# Side-chain changes in a minibinder against a GRAM domain

The target is the GRAM domain of sterol 3-beta-glucosyltransferase from Leptosphaeria maculans.

Target sequence: DNFREHFAFREDEVLQSSFFASLQRVLPNYGKIYISGRYFCFRSLMPTSKTKIILPMKDIENVNKEK

Starting minibinder, 94 residues: NEPAELIKLVPIDAVPDPEAARRAFRLSDEDIVDRDGRPRYRIPLVRVARALSEDFRSLPVGTPFRIRLVYPDGSIEDLDFIYMGPADPADANQ

Here is the predicted structure of the unmutated complex.
């Protein structure tokens, strides 16, 4: 898994962790979340989806967990 | 110090649970800045990322979570996810 190539990051962007998640839009989109110092990223693992999302960590207000 | 893009400034009076925030981000009084009469936590983004990574490692599979972004122009974006567990054994020595 090549984090920097998936998102076209420079070599100084260090991956801290990754997790599986389903993005809940109109249809669920199963994929992988990547967390680095500057970014919270999602890449779809579904063959029918090319979704990639790059969220700047500095703009994240909160992460709310529901039960 | 670190460039501005590597630091998050959060007004202390806007933090819902300041004691939890101090623990999660390992903050001390040295992390407080006051430039205009409104004190703010100065939080390096790497600490935000570390705290979030630690939080996810203990989250039960199937837990819904919402990421809320507030952009510099004031616009808000919400993304909803279902957590499905740790992904990469090579990244997770913890």
């Amino acid at each position: 898994d090549n984090f920097r190539e998936h998102f076209a990051f420079r070599e100084d962007e260090v991956l801290q962790s990754s997790f599986f998640a389903s993005l809940q839009r109109v249809l669920p989109n199963y994929g992988k979340i990547y967390i680095s110092g500057r970014y919270f990223c999602f890449r779809s693992l579904m063959p029918t989806s090319k979704t990639k999302i790059i969220l700047p960590m500095k703009d994240i207000e909160n992460v709310n967990k529901e039960k | 110090n670190e460039p501005a893009e590597l630091i998050k400034l959060v007004p202390i009076d806007a933090v819902p649970d300041p004691e939890a925030a101090r623990r999660a981000f390992r903050l001390s009084d040295e992390d407080i800045v006051d430039r205009d009469g409104r004190p703010r936590y100065r939080i390096p983004l790497v600490r935000v990322a570390r705290a979030l990574s630690e939080d996810f490692r203990s989250l039960p599979v199937g837990t819904p979570f919402r990421i809320r972004l507030v952009y510099p122009d004031g616009s808000i974006e919400d993304l909803d996810f279902i957590y499905m567990g740790p992904a990469d054994p090579a990244d997770a020595n913890q």

The site centres on a hydrophobic sheet surface that includes target Phe19, Ile33, Ile35, Phe40, Phe42, Leu55 and Val63. The binder's second helix lies against it, while its third and fourth strands make backbone hydrogen bonds along target Asp59 to Glu66 and Phe20 to Gln24, respectively. All structures and binding effects here are computed, with no experimental test.

Each variant is compared with the parent sequence, the best design so far. Residues belong to the binder unless marked as the target's.

## Variant 1

Threonine goes in place of Ser53, a helix residue hydrogen-bonded to target Ser17. The variant ranks about level with the parent sequence and is set aside. Threonine keeps the bond and adds packing against the same serine, apparently to little effect.

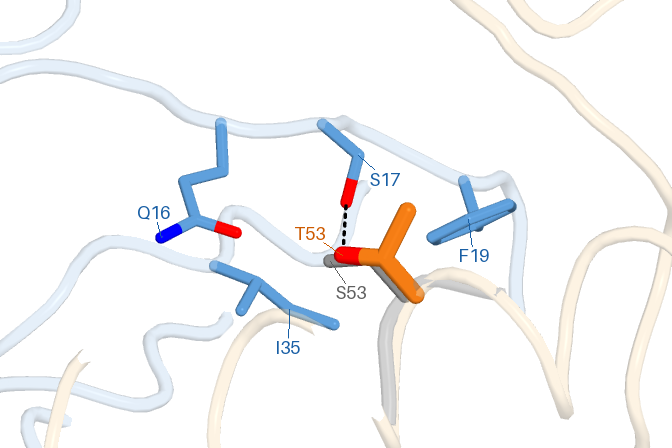
Threonine (orange) in place of Ser53 (gray), with target Gln16, Ser17, Phe19 and Ile35 in blue. In every panel, a dashed line is a polar contact in that particular model; the discussion ignores those that don't recur across predictions.

## Variant 2

Glutamines go in place of Arg50 and Arg66, whose backbones bond to target Gln16 and Asn64, and asparagine in place of Asp88, at the interface's fringe. The ranking hardly moves, so the parent sequence stays. Both bonds persist, as expected of contacts made through the backbone.

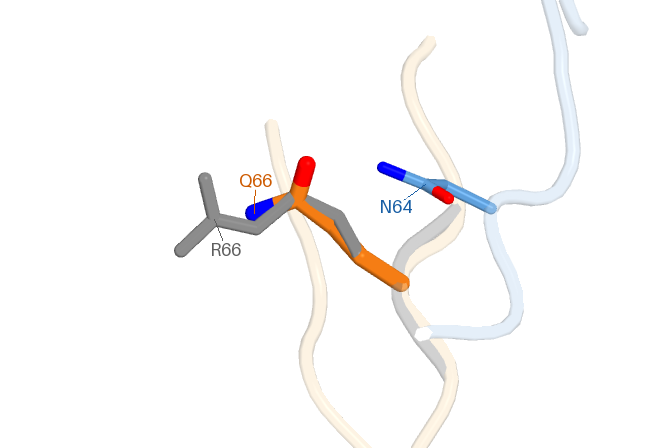
Glutamine in place of Arg66, beside target Asn64.

## Variant 3

The helix takes isoleucine in place of Leu52, which rests on target Ile35, Phe40 and Val63. This variant ranks slightly higher and becomes the parent sequence. Of those partners, isoleucine keeps only target Val63, which Phe56 now also reaches. The contacts do not clearly explain the gain.

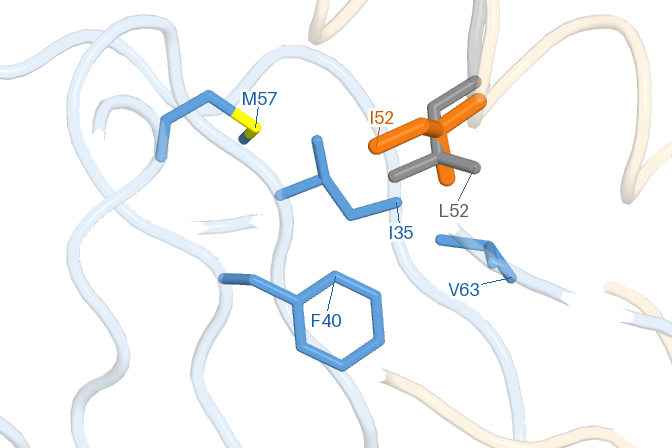
Isoleucine in place of Leu52, among target Ile35, Phe40, Met57 and Val63.

## Variant 4

This variant has glutamate in place of peripheral Val46, isoleucine in place of Val48, which touches target Met57, and leucine in place of Ile67, a third-strand residue against target Phe40, Leu55 and Ile60. It is expected to be a slightly stronger binder, and all three changes carry forward.

The two helix positions keep their partners. Leu67 loses target Leu55, while Phe81 gains target Phe40. The hydrophobic core may fit better, but no single change can take the credit.

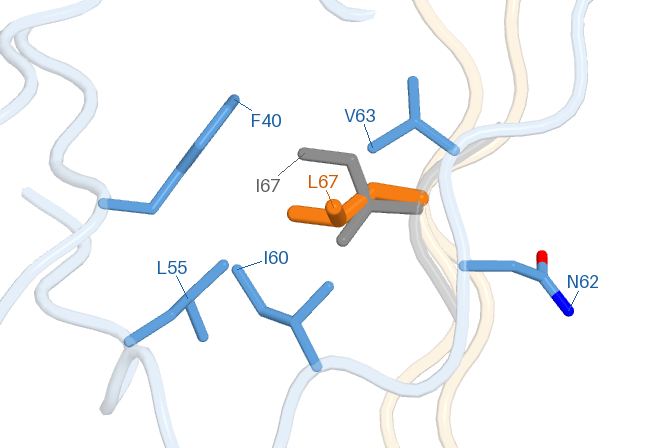
Leucine in place of Ile67, near target Phe40, Leu55 and Ile60.

## Variant 5

Leucine goes in place of Phe56, which covers target Phe19, Ile35, Phe40 and Val63. With it come isoleucine in place of Leu69, against target Leu55, Asp59 and Ile60, and valine in place of Ile82, against target Gln24. The rank is essentially unchanged, and none is kept. Leu56 retains only target Phe19, and Ile69 loses target Ile60, suggesting some latitude in hydrophobic shape.

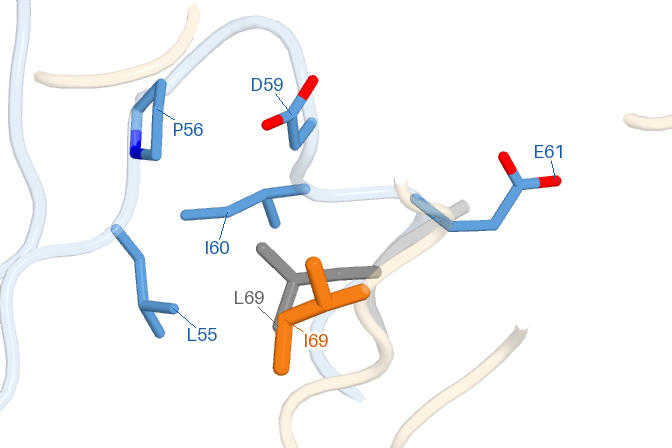
Isoleucine in place of Leu69, near target Leu55, Asp59 and Ile60.

## Variant 6

The changes are threonine in place of Ser53, bonded to target Ser17; lysine in place of Asp55, salt-bridged to target Lys65; and phenylalanine in place of Tyr83, on target Phe19. Predicted binding is about the same, leaving the parent sequence in place.

Lys55 trades the salt bridge for a hydrogen bond to the backbone of target Val63. Elsewhere, Glu2 pairs with target Arg38 but also approaches the like-charged target Asp12. These effects may cancel.

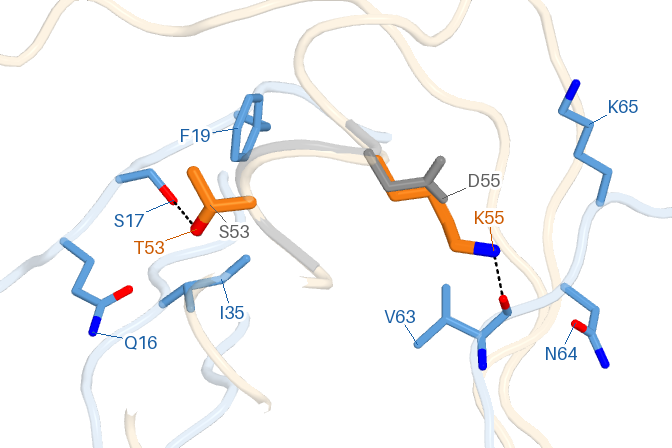
Threonine in place of Ser53 and lysine in place of Asp55, with target Ser17, Val63 and Lys65.

## Variant 7

Threonine in place of Ser53 and lysine in place of Asp55 return, again replacing partners of target Ser17 and Lys65. They are joined by isoleucine in place of Glu2, a loop residue with no lasting target contact. The combination ranks higher and is adopted.

The helix changes make the same bonds as before, and Ile2 stays off the target. Removing Glu2 may avoid the repulsion seen in variant 6, though the two variants also differ at position 83.

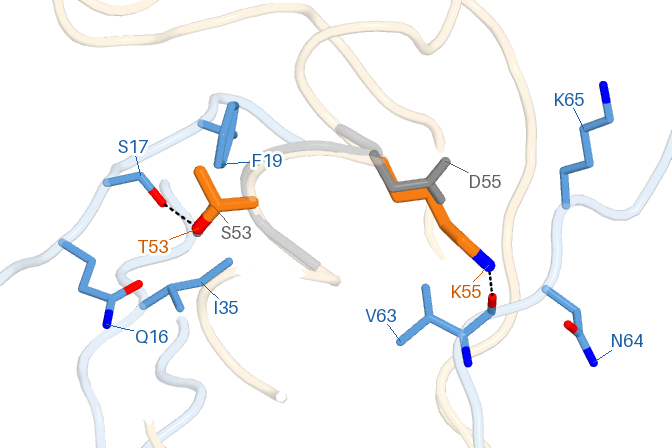
Threonine in place of Ser53 and lysine in place of Asp55, near target Gln16, Ser17, Val63 and Lys65.

## Variant 8

The helix receives threonine in place of Leu45, which lies against target Met57 and Lys58, and serine in place of Arg57, which leans on target Phe19. The variant ranks far lower and is dropped. Thr45 keeps its partners and bonds to the backbone of target Gly37, but Ser57 scarcely reaches target Phe19. Uncovering that ring or losing leucine's bulk could be responsible.

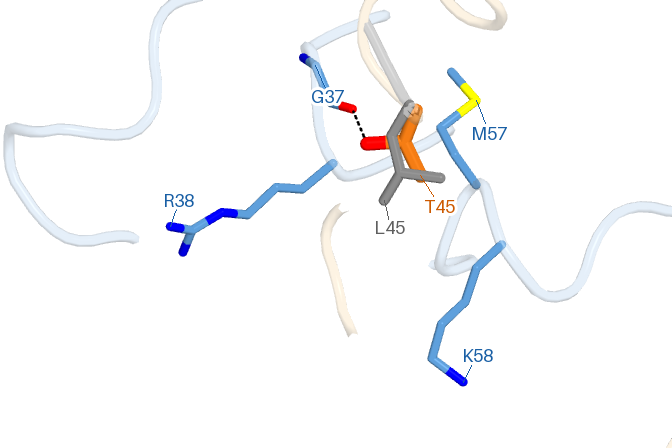
Threonine in place of Leu45, with target Gly37, Met57 and Lys58.

## Variant 9

Tyrosine goes in place of Ala49, on target Met57, and leucines in place of Val70 and Pro86, on target Glu61 and Phe19. With no clear shift in rank, the parent sequence stands. Tyr49 extends to target Gln16 and Gly37, and both leucines keep the old contacts. The extra coverage seems to add little.

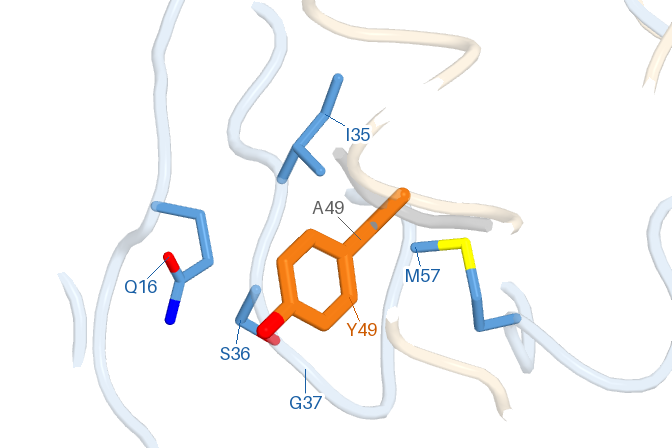
Tyrosine in place of Ala49, near target Gln16, Gly37 and Met57.

## Variant 10

Tryptophan goes in place of Thr53, bonded to target Ser17, and phenylalanine in place of Leu67, on target Phe40 and Ile60. The fourth strand takes serine in place of Phe81, which nestles among target Ala21, Leu23, Ile33, Phe40 and Phe42. A much weaker binder is expected, and the changes are discarded.

Ser81 makes almost no contact, Trp53 loses the hydrogen bond, and Phe67 exchanges target Ile60 for target Val63. Emptying the pocket around position 81 is a likely cause, though it is not isolated.

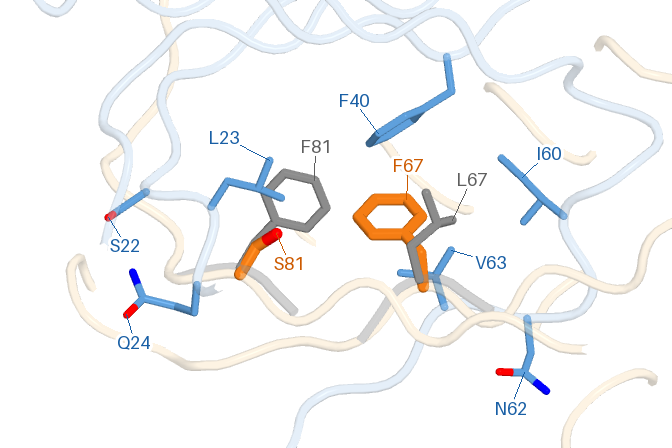
Serine in place of Phe81 and phenylalanine in place of Leu67, with target Leu23, Phe40, Ile60 and Val63.

## Variant 11

This variant puts serine in place of Thr53, by target Ser17; glutamine in place of Leu69, on target Leu55, Asp59 and Ile60; and threonine in place of Ile82, by target Gln24. It ranks far lower and is not kept.

Ser53 and Thr82 hydrogen-bond to their neighbours, but Gln69 holds only target Leu55. Since isoleucine is tolerated there in variant 5, the likeliest cost is a polar amide in a hydrophobic spot.

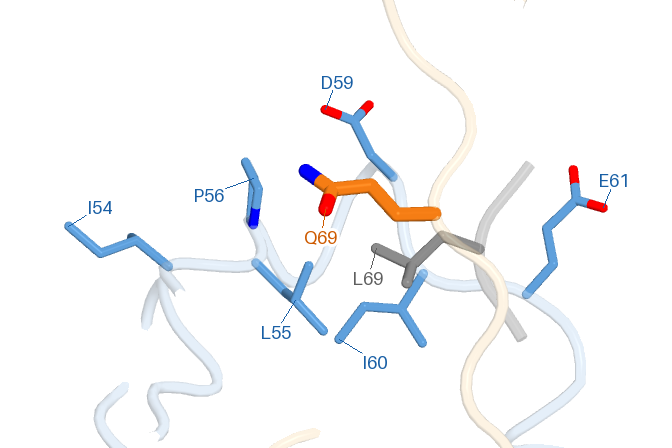
Glutamine in place of Leu69, near target Leu55, Asp59 and Ile60.

## Variant 12

Phenylalanine in place of Tyr83, which touches target Phe19, is now tested alone. It ranks about equal to the parent sequence, which is retained. The ring contact survives, so the hydroxyl appears dispensable.

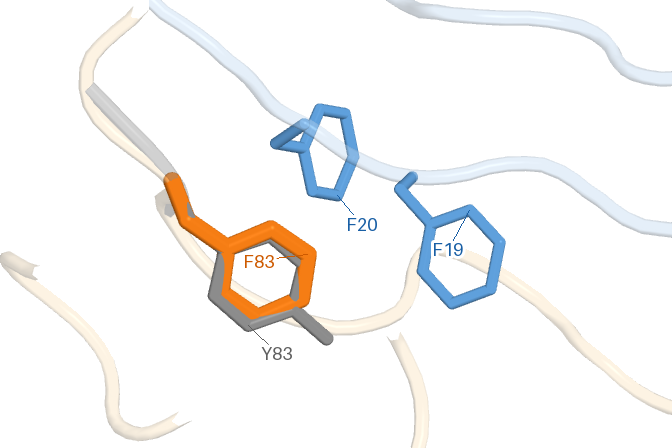
Phenylalanine in place of Tyr83, beside target Phe19 and Phe20.

## Variant 13

Alanine goes in place of Leu79, a fourth-strand residue spanning target Leu23 and Leu55. The result is expected to be a far weaker binder, so leucine stays. Alanine only grazes target Leu23 and misses target Leu55. This lone change suggests that the patch needs a hydrophobic side chain long enough to bridge it.

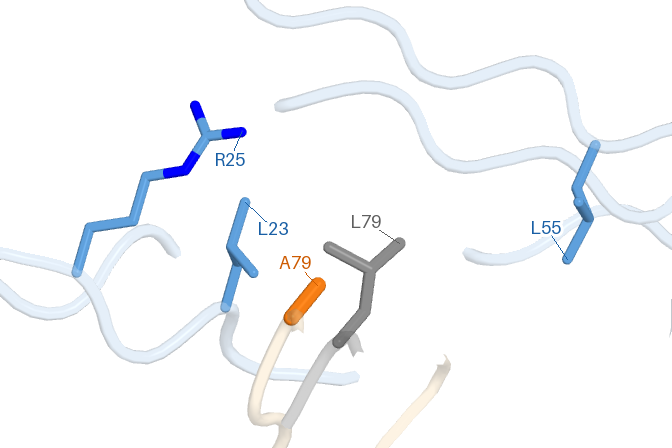
Alanine in place of Leu79, with target Leu23, Arg25 and Leu55.

## Variant 14

Phenylalanine goes in place of Tyr41, off the interface, and leucine in place of Phe56, on target Phe19, Ile35, Phe40 and Val63. Ranking slightly higher, this becomes the parent sequence.

Leu56 touches only target Phe19, while Ile52 gains target Phe40 and Lys55 settles against target Val63. The smaller residue may make room for its neighbours, but it brings no gain in variant 5, so context or Phe41 may matter.

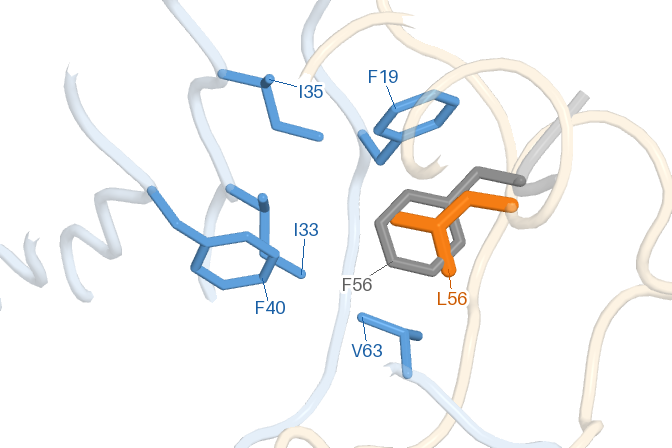
Leucine in place of Phe56, among target Phe19, Ile35, Phe40 and Val63.

## Variant 15

The changes are alanine in place of Ser28, a loop residue clear of the target; leucine in place of Lys55, bonded to the backbone of target Val63; and phenylalanine in place of Leu56, on target Phe19. The variant ranks lower and is set aside. Phe56 regains broad contact, but binder Leu55 cannot make lysine's hydrogen bond, which may contribute to the drop.

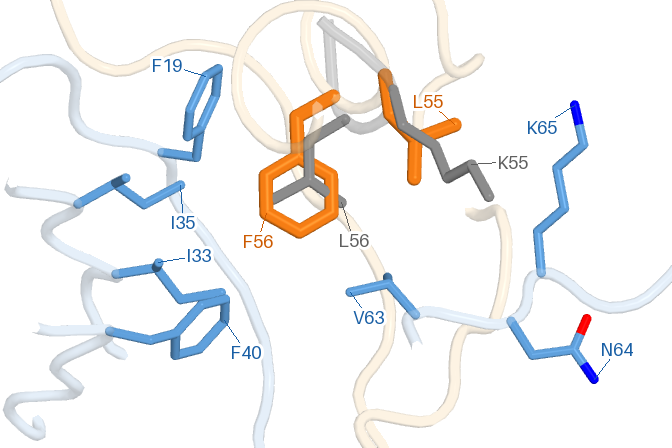
Phenylalanine in place of Leu56 and leucine in place of Lys55, with target Phe19, Phe40 and Val63.

## Variant 16

Tryptophan goes in place of Glu5, a loop residue that just brushes target Lys58, and aspartate in place of Leu56, on target Phe19. Predicted binding is far weaker, and neither change is kept.

The binder shifts on the target, with Trp5 meeting target Ile60 and Asn62 and Asp56 finding no stable partner. A charge facing the hydrophobic sheet is probably costly, though tryptophan may also drive the shift.

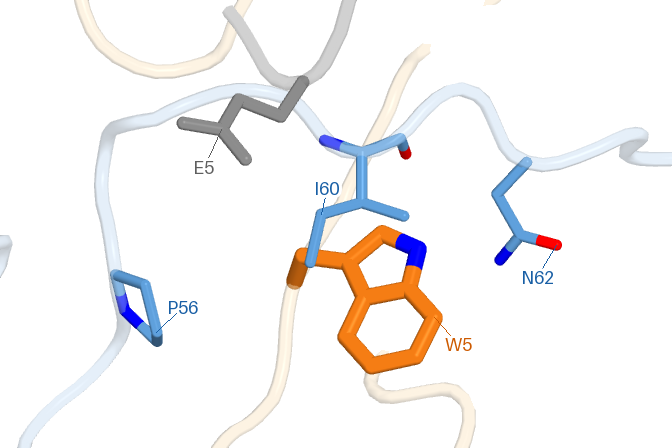
Tryptophan in place of Glu5, with the old binder laid onto the new pose, near target Pro56, Ile60 and Asn62.

## Variant 17

Histidine goes in place of Ala49, glutamine in place of Arg66 and serine in place of Ile82, residues that touch target Met57, Glu66 and Gln24, respectively. The ranking holds roughly steady, and the parent sequence remains. His49 adds target Gln16 and Gly37. Both strand positions keep their backbone bonds, which probably explains their tolerance.

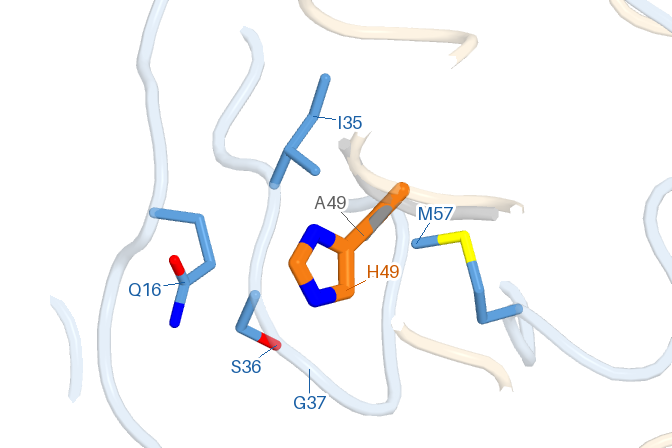
Histidine in place of Ala49, near target Gln16, Gly37 and Met57.

## Variant 18

Leucine goes in place of Arg66, which pairs with target Asn64 and touches target Glu66, and tyrosine in place of Pro89, in a loop without steady contact. Neither stronger nor weaker binding is expected, and the pair is left behind. Leu66 preserves both contacts and Tyr89 stays free, so arginine's charge seems unnecessary.

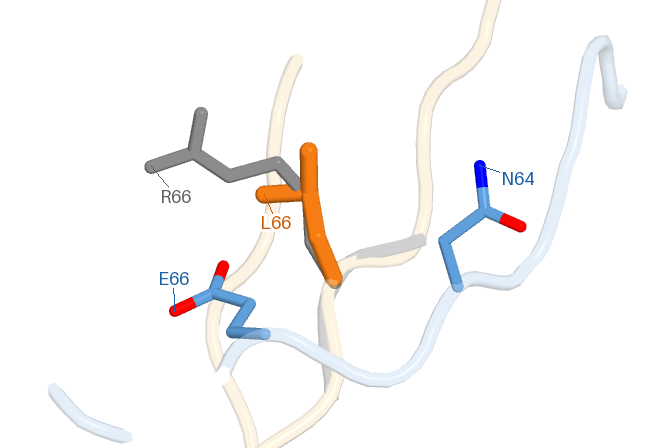
Leucine in place of Arg66, beside target Asn64 and Glu66.

## Variant 19

Methionine goes in place of Glu5, marginally touching target Lys58, and tyrosine in place of Val70, which pairs with target Asp59 and rests on target Glu61. The variant ranks far lower and is rejected.

Both positions keep their contacts, so these do not explain the fall. Elsewhere, Leu6 leaves target Arg38 and Lys8 loses its bond to target Lys58, although that bond also disappears without penalty in variants 9 and 17.

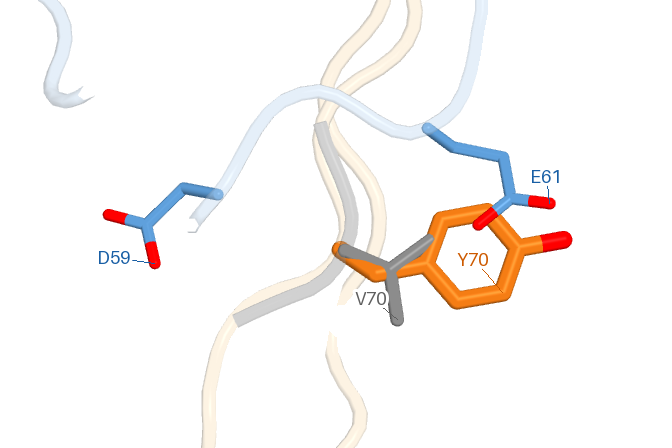
Tyrosine in place of Val70, beside target Asp59 and Glu61.

## The resulting design

Variant 14 is the overall best, ranking far higher than the start with a confidently predicted interface. It carries Ile2, Phe41, Glu46, Ile48, Ile52, Thr53, Lys55, Leu56 and Leu67.

Final sequence: NIPAELIKLVPIDAVPDPEAARRAFRLSDEDIVDRDGRPRFRIPLERIARAITEKLRSLPVGTPFRLRLVYPDGSIEDLDFIYMGPADPADANQ

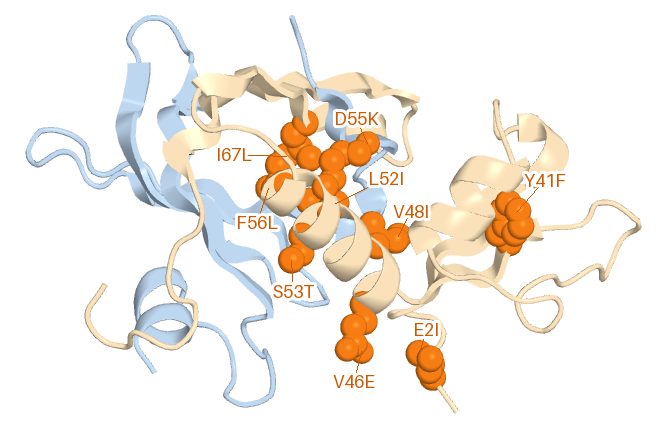
The final complex, with the target pale blue, the binder pale orange and side chains that differ from the start as orange spheres.

## What this target wants

The predictions favor a binder that pairs its strands with both target edges and fills the surface between them with hydrophobic side chains. The clearest case is Leu79, across target Leu23 and Leu55. Combined changes also support a large hydrophobic residue such as phenylalanine at 81 and an aliphatic one at 69, alongside Leu67.

On the helix, the favored arrangement has Ile52 and Leu56 against the sheet, threonine at 53 bonding to target Ser17, and lysine at 55 reaching the backbone of target Val63. Leu45 and Arg57 appear worth keeping. Positions 49, 66 and 82 accept varied side chains, and 83 takes either tyrosine or phenylalanine.

The predictions disfavor shrinking Leu79 and, with less certainty about individual causes, polar residues at 56, 69 or 81 and bulky aromatics at 53 or 70. Added contacts at the rim do not appear to make up for lost hydrophobic packing.